The starting design was a 113-residue nanobody, modelled against a cyanophage baseplate Pam3 plug gp18 domain-containing protein from Enterobacterales.

Target sequence: MIVINLADHNDFITEVLLDGQVYFLHFGWNSEWRQWEMGIENTRNERIIAGVPVNPFTDILGAYRRLAIPQGAFIVLLENGDTLGRQSFVTGLASLIYLTAEELDNANGNLVQALLRD

Starting binder: QVQLVESGGGLVQPGRSLRLSCAASGYTGTPKLMAWYRQAPGKQRELVASILYIGIADYADSVKGRFTISRDNGKNTVYLQMNSLKPEDTAVYYCNVRQGAYWGQGTQVTVSS

Structure prediction before any mutation:
């Protein structure tokens, strides 16, 4: 498991080492839809995914695993409620985690669903 | 108010073990992510271990294989079992909930001959 640190900005890029490879995660606060959006870029400056809505307790990039992205799961956990706000990461109410494919395979579907049911 | 209370620190010889505990009181529900950090004199605070409420854990490379994080969700308590302690493990150990939102006051661990 990897805990991904997020910045206190409306738009930012963070470098992460996932599954032995470096990626750049793009985060933006969409003020019109009042939601965080996520994208991922490789070290060759290719944007593999852009503008995916970040919903708490979901496998955020799960629909895109056929692309050349990390094969684990990106999940946002909220300590309270179901609403992910602009300040949720900086206040510590939200945490972004990455679970490796090995962790997902070792955790049966009931454990993964426990992360997604809160 | 949420309060974090660390315990179990002390002075021990190299190669010995300590078990740290941290209870989170006043917290509504089960903390999703709990962690141990440490800070040695003159150094920045560093992550030692973290654990999800479903029991998936992660460790710093420097403690992997020697330290074990665990939690009791019924008591909102996180533990750090520290085996094969080295002088380099000397630090103030801090408990953390909600990715830095709540911190304890810390417990001193000193590993010295």
């Amino acid at each position: 498991m990897i805990v991904i640190n997020l910045a206190d900005h409306n738009d930012f890029i963070t470098e992460v080492l996932l599954d032995g490879q470096v990626y750049f995660l793009h985060f933006g606060w969409n003020s019109e839809w009042r939601q965080w959006e996520m994208g991922i870029e490789n070290t060759r400056n290719e944007r593999i995914i852009a503008g995916v809505p970040v919903n708490p307790f979901t496998d955020i990039l799960g629909a895109y695993r056929r692309l050349a992205i990390p094969q684990g799961a990106f999940i946002v956990l909220l300590e309270n409620g179901d609403t992910l706000g602009r300040q949720s990461f900086v206040t510590g109410l939200a945490s972004l985690i990455y679970l490796t494919a090995e962790e997902l395979d070792n955790a049966n579907g009931n454990l993964v669903q426990a992360l997604l049911r809160d | 108010q949420v309060q974090l209370v660390e315990s179990g620190g002390g002075l021990v010889q190299p190669g010995r073990s300590l078990r740290l505990s941290c209870a989170a009181s006043g917290y509504t529900g089960t903390p999703k992510l709990m962690a141990w950090y440490r800070q040695a004199p003159g150094k920045q605070r560093e992550l030692v271990a973290s654990i999800l409420y479903i029991g998936i854990a992660d460790y710093a490379d420097s403690v992997k294989g020697r330290f074990t994080i665990s939690r009791d969700n019924g008591k909102n308590t996180v533990y750090l079992q520290m085996n094969s302690l080295k002088p380099e493990d000397t630090a103030v150990y801090y408990c953390n909930v909600r990715q830095g939102a709540y911190w304890g006051q810390g417990t001193q661990v000193t590993v010295s001959s």

The binder's CDR1 loop sat by the target's Glu79, CDR2 covered a hydrophobic patch including the target's Met1, Ile97 and Leu115, and CDR3 reached its Leu93 and Ser95. Numbering is sequential along each chain and follows no antibody scheme. Every structure here, and every gain, loss or tie, was computed rather than measured.

## Step 1: Tyr27Leu, Leu33Ala, Ile56Lys

The binder's Tyr27 hydrogen-bonded to the target's Glu79, while Leu33 and Ile56 rested on target Val3 and Leu99. Given these three swaps, the binder was predicted to bind far worse than the start. It had no reliable placement, perhaps because a hydrogen-bonding group and hydrophobic bulk were removed together.

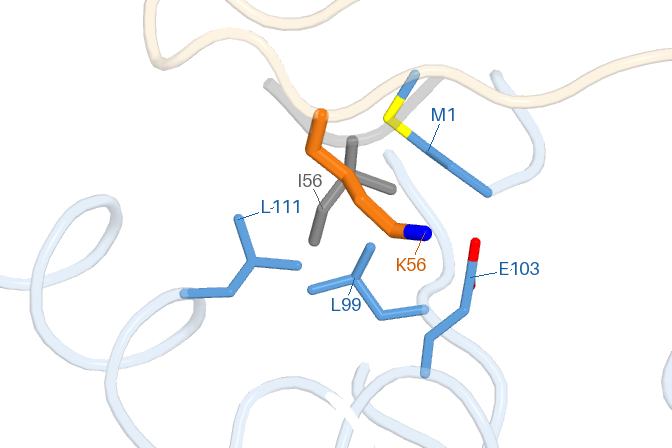
Ile56Lys is shown with the old side chain in gray, the new in orange, and target Met1, Leu99, Glu103 and Leu111 in blue. Here and below, any dashes link polar atoms that lie close in one sampled model; the text follows the consensus of the predictions, so the two can differ.

## Step 2: Thr30Leu, Leu52Lys, Tyr53Phe

In the binder, Thr30 grazed target Glu79, Leu52 lay against target Met1 and Ile97, and Tyr53 met target Leu115. The trio was a large predicted setback. No dependable pose emerged, though a lysine would plausibly be costly to bury among hydrophobic neighbours.

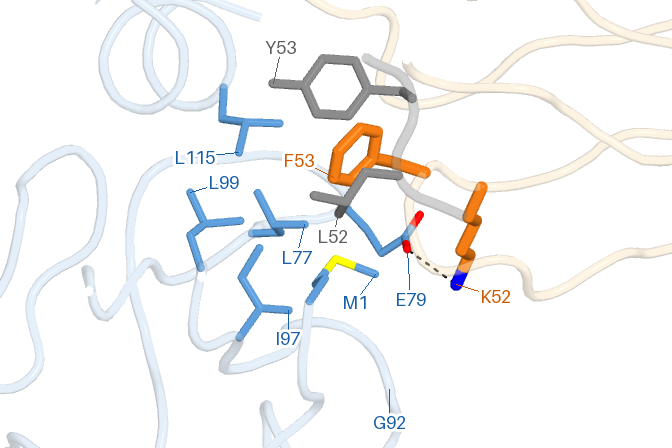
Tyr53Phe and Leu52Lys appear with target Met1, Ile97 and Leu115.

## Step 3: Lys32Tyr, Leu33Asp

The binder's Lys32 lay along the target's Phe57, Leu77 and Glu79, bonding to Glu79 through its backbone and forming a salt bridge with target Asp118. Binder Leu33 covered target Val3. With both swaps present, the modelled hold loosened greatly. The placement was uncertain, but trading positive charge for negative near acidic Glu79 may have hurt.

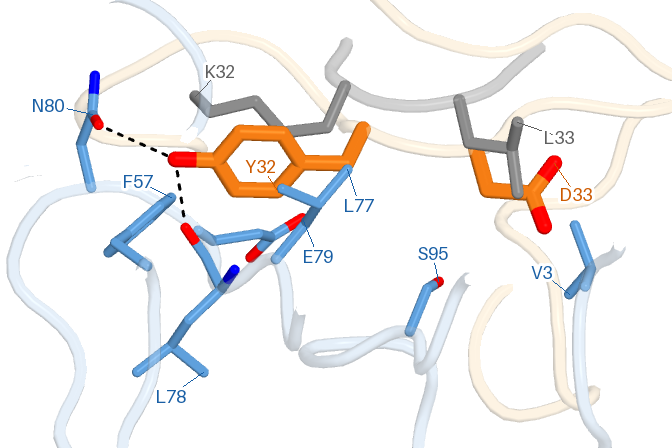
Lys32Tyr and Leu33Asp appear with target Val3, Phe57, Leu77 and Glu79.

## Step 4: Lys32Arg, Tyr53Phe, Gln99Phe

The binder's Lys32 paired with target Asp118, Tyr53 met target Leu115, and Gln99 hydrogen-bonded to target Ser95. This variant's predicted affinity sank far below the start's, with no trustworthy pose. Phenylalanine cannot make glutamine's side-chain hydrogen bonds, which is one possible cause.

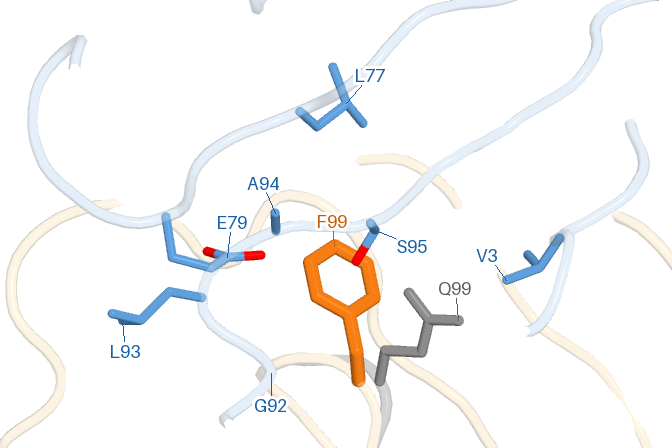
Gln99Phe is laid onto the earlier pose, beside target Gly92, Leu93 and Ser95.

## Step 5: Leu33Val, Leu52Pro

These two binder leucines covered the target's Val3, Met1 and Ile97. On replacing them, computed affinity decreased sharply, and the pose was unresolved. Both replacements have shorter reach, and proline may also have distorted CDR2.

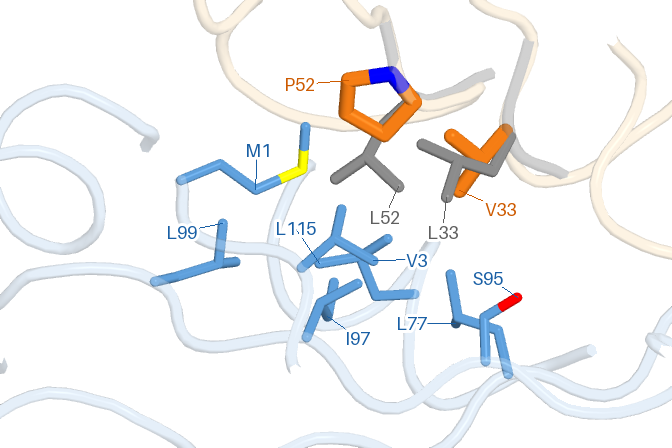
Leu52Pro and Leu33Val are overlaid on the earlier pose, with target Met1, Val3 and Ile97.

## Step 6: Ser50Ile, Tyr53Leu

The binder's Ser50 skimmed target Met1 and Val3, and its Tyr53 leaned on target Leu115. Given this pair, the binder was expected to bind worse. Without a reliable pose, the contacts could not say why.

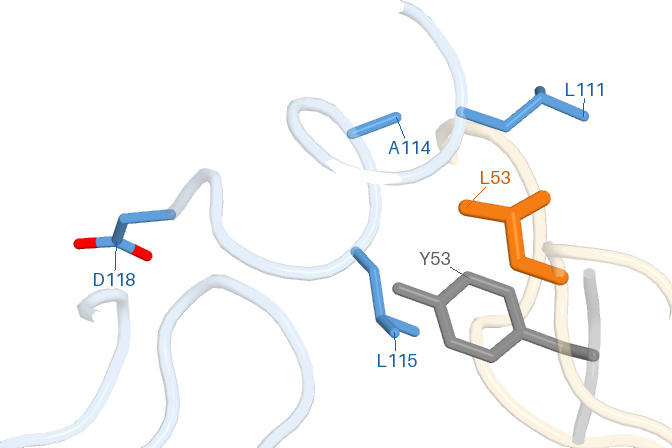
Tyr53Leu appears with target Leu111, Ala114, Leu115 and Asp118.

## Step 7: Lys32Ile, Leu33Gly

Binder Lys32 supplied the salt bridge to target Asp118, and Leu33 the packing on target Val3. Swapping both was a major predicted setback, leaving the start as the best design so far. The pose was unsettled; lost charge, lost packing and glycine's flexibility could all have contributed.

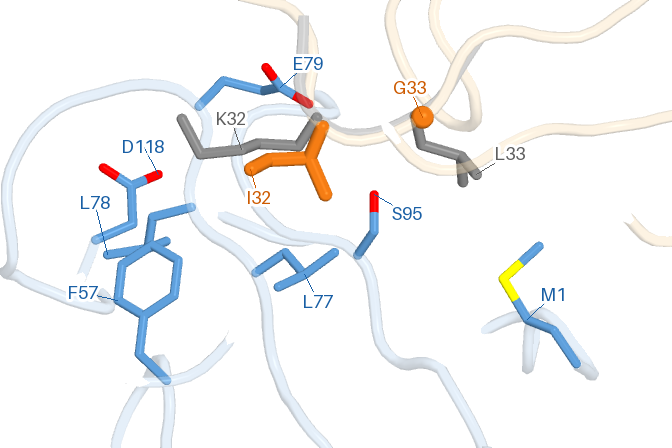
Lys32Ile and Leu33Gly are placed on the earlier pose, with target Phe57, Leu77, Glu79 and Asp118.

## Step 8: Asp58Gly

The binder's Asp58 pressed against the target's Met1. With glycine there, the predicted hold tightened greatly, and this became the best design so far. Gly58 hardly touched Met1, so the gain probably came from relieving crowding or removing a charge beside a hydrophobic side chain.

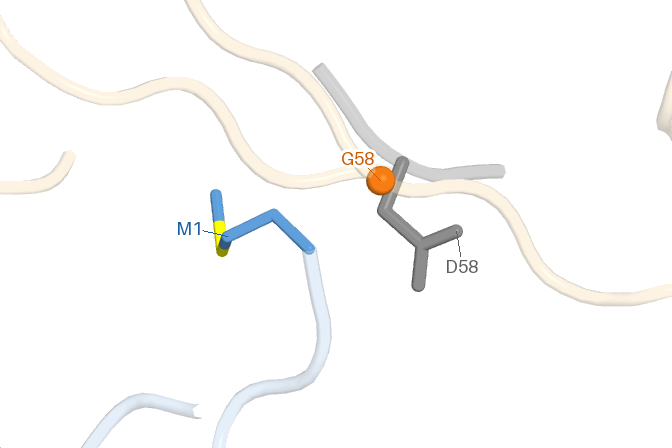
Asp58Gly appears beside target Met1.

## Step 9: Lys32Arg, Arg98Ala

Binder Lys32 lay across the target's Phe57, Leu77 and Glu79, and binder Arg98 across its Glu79, Gly92 and Leu93. The variant's computed affinity rose above that of the best design so far, and both swaps were kept.

Arg32 preserved lysine's contacts, and Ala98 still met Glu79 and Leu93. The binder's Tyr27 and Leu33 gained hydrogen bonds to Glu79, and its framework Leu47 reached target Val3. Shedding bulk may have let the binder settle closer, though neither swap was tested alone.

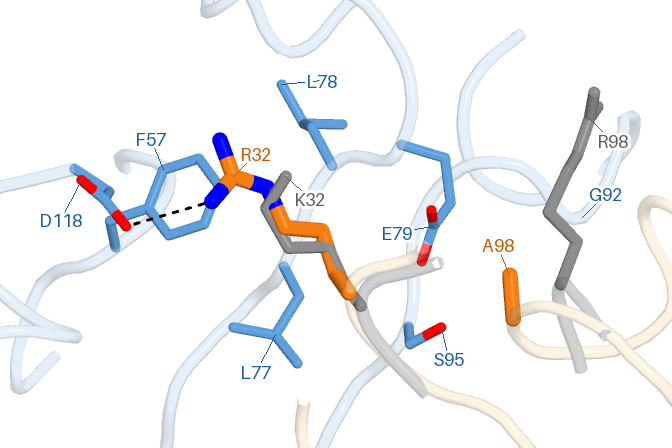
Lys32Arg and Arg98Ala appear with target Phe57, Leu77, Glu79 and Gly92.

## Step 10: Pro31Phe, Leu52Val, Gly100Ala

In the binder, Pro31 brushed target Glu79, Gly100 brushed target Thr91 and Gly92, and Leu52 covered target Met1 and Ile97. With these swaps, predicted affinity decreased. Val52 traded Ile97 for target Leu77, Phe31 and Ala100 stayed peripheral, and binder Tyr27 lost a hydrogen bond to Glu79. Valine may have been too short to fill leucine's place.

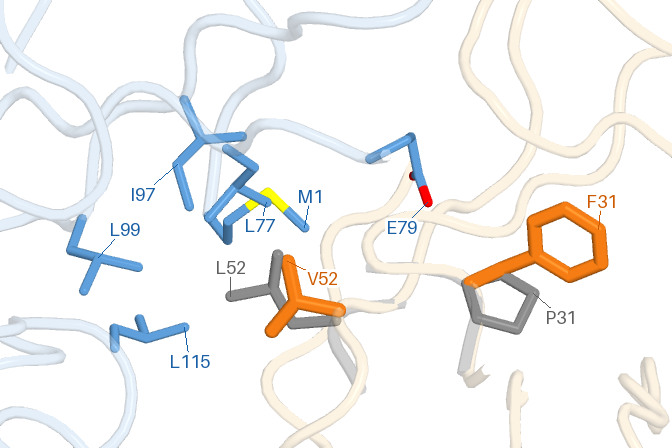
Leu52Val and Pro31Phe appear with target Met1, Leu77, Glu79 and Ile97.

## Step 11: Leu33Phe, Ser50Thr

Binder Leu33 touched target Val3 and bonded through its backbone to target Glu79, while Ser50 skimmed target Met1 and Val3. Given both swaps, the binder was predicted to bind worse. Phe33 kept leucine's contacts and Thr50 packed more closely, but binder Arg32 left target Leu77 and Tyr27 lost its bond to Glu79's backbone. The added bulk may have nudged CDR1 aside.

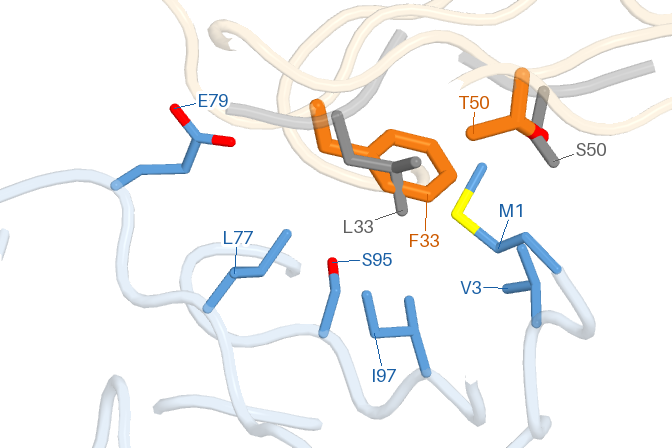
Leu33Phe and Ser50Thr appear with target Met1, Val3 and Glu79.

## Step 12: Tyr27Asp, Arg32Tyr, Gly100Asn

The binder's Tyr27 and Arg32 both held target Glu79, while Gly100 grazed target Thr91 and Gly92. The combination was a large computed setback. The binder adopted a different pose, with Tyr32 bonded to target Asp59, Asp27 just reaching target Leu115, and Asn100 lacking a steady partner. Repulsion between Asp27 and Glu79 may have disfavored the original arrangement.

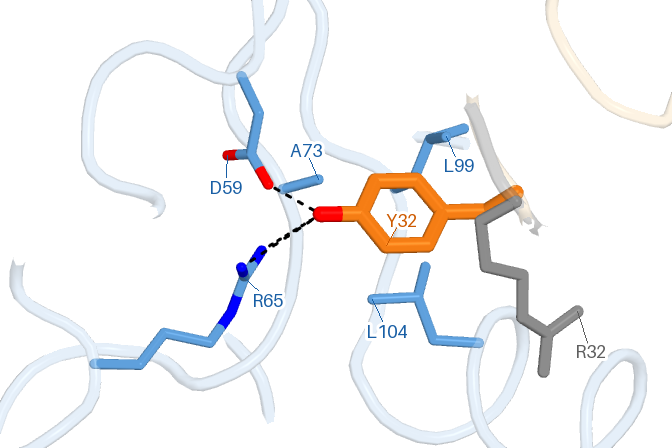
Arg32Tyr is shown with the old binder laid onto the new pose, near target Asp59, Ala73 and Leu104.

## Step 13: Ala101Gly

The binder's Ala101 nestled against the target's Gly92 and Leu93. With glycine present, the modelled hold loosened greatly. Gly101 lost Leu93, and binder Arg32 gave up target Leu77 and its bond to target Glu79, gaining one to target Asn80. A single methyl group apparently helped seat the wider interface, through packing or by stiffening CDR3.

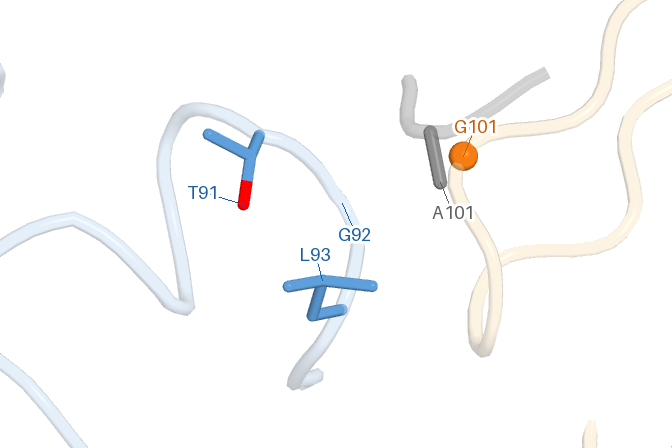
Ala101Gly appears with target Thr91, Gly92 and Leu93.

## Step 14: Tyr53Ser, Ala57Thr, Ala98Gly

By now binder Tyr53 only brushed the target's Phe57, Ala114 and Leu115. Binder Ala57 grazed target Met1 and Glu103, and Ala98 met target Glu79 and Leu93. The variant's predicted affinity rose above that of the best design so far, and all three swaps were carried forward.

Thr57 formed a backbone-to-backbone hydrogen bond with Met1, and binder Arg32 gained a bond to target Leu78's backbone. Ser53 and Gly98 made only light contact. Smaller side chains may have let the backbones approach, but no single swap can take the credit.

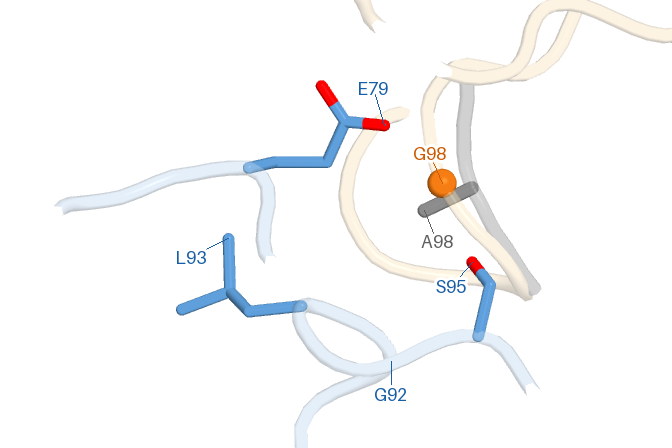
Ala98Gly appears with target Glu79, Gly92, Leu93 and Ser95.

## Step 15: Thr57Ile, Gln99Ile

Binder Thr57 held target Met1, and Gln99 now hydrogen-bonded to the target's Ile4, Gly92, Ser95 and Leu96. With isoleucine at both positions, computed affinity decreased steeply. Those bonds vanished, and both new residues barely reached the target. Isoleucine probably could not satisfy the backbone groups that glutamine's amide had served.

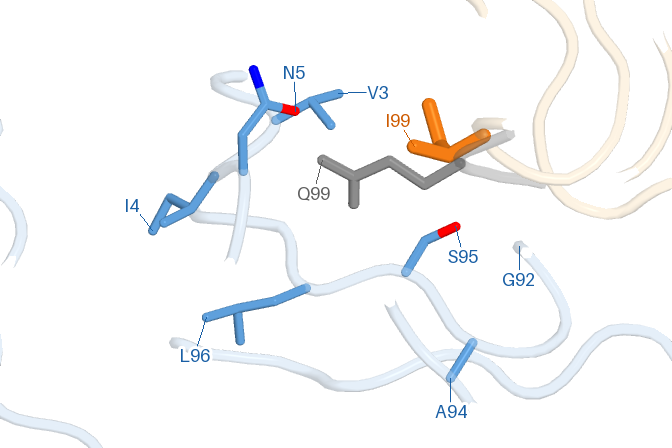
Gln99Ile appears with target Ile4, Gly92, Ser95 and Leu96.

## Step 16: Leu33Glu, Gly58Ala

Binder Leu33 covered target Val3 and bonded to target Glu79, while Gly58 skimmed target Met1. Given these swaps, the binder was expected to bind far worse. The pose shifted: Glu33 bonded to target Ser95, Ala58 pressed on Met1, and binder Tyr27 lost its bonds to Glu79. Charge at a hydrophobic contact, renewed crowding at Met1, or both may have been responsible.

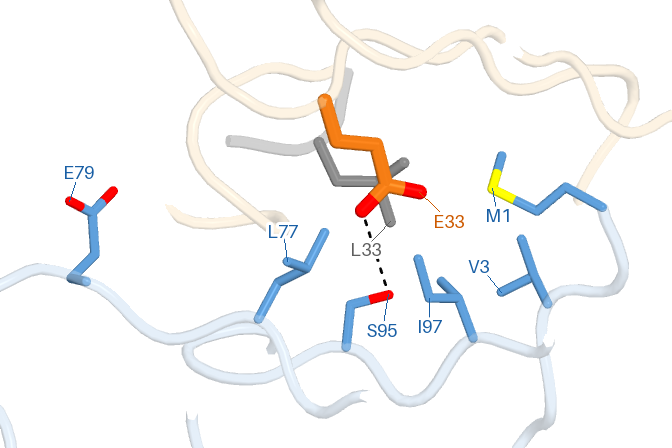
Leu33Glu appears with target Val3, Glu79 and Ser95.

## The resulting design

The best design overall came from step 14 and was predicted to bind far better than the start, with a confidently modelled interface. It carried Lys32Arg, Tyr53Ser, Ala57Thr, Asp58Gly and Arg98Gly.

Final binder: QVQLVESGGGLVQPGRSLRLSCAASGYTGTPRLMAWYRQAPGKQRELVASILSIGITGYADSVKGRFTISRDNGKNTVYLQMNSLKPEDTAVYYCNVGQGAYWGQGTQVTVSS

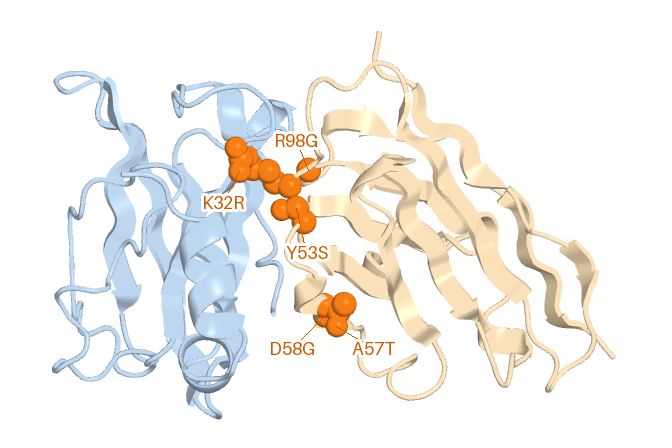
The final complex shows the target in pale blue, the binder in pale orange, and side chains that differ from the start as orange spheres.

The predictions favor a binder that holds the target's Glu79 with a hydrogen-bonding Tyr27 and a long, positive side chain at 32. They favor leucines at binder positions 33 and 52 against the target's Val3, Met1 and Ile97, with the unvaried Ile54 on target Leu111 and Leu115. In CDR3, they favor Gln99's amide for bonding to the target's backbone and Ala101's methyl against target Leu93.

Small residues suit binder position 58, and possibly 53 and 98. The clearest things to avoid are aspartate at 58 and glycine at 101, each isolated by a single swap. Combined swaps also argue, less firmly, against charge or altered size at 33 and 52, losing Tyr27, and hydrophobic replacements for Gln99.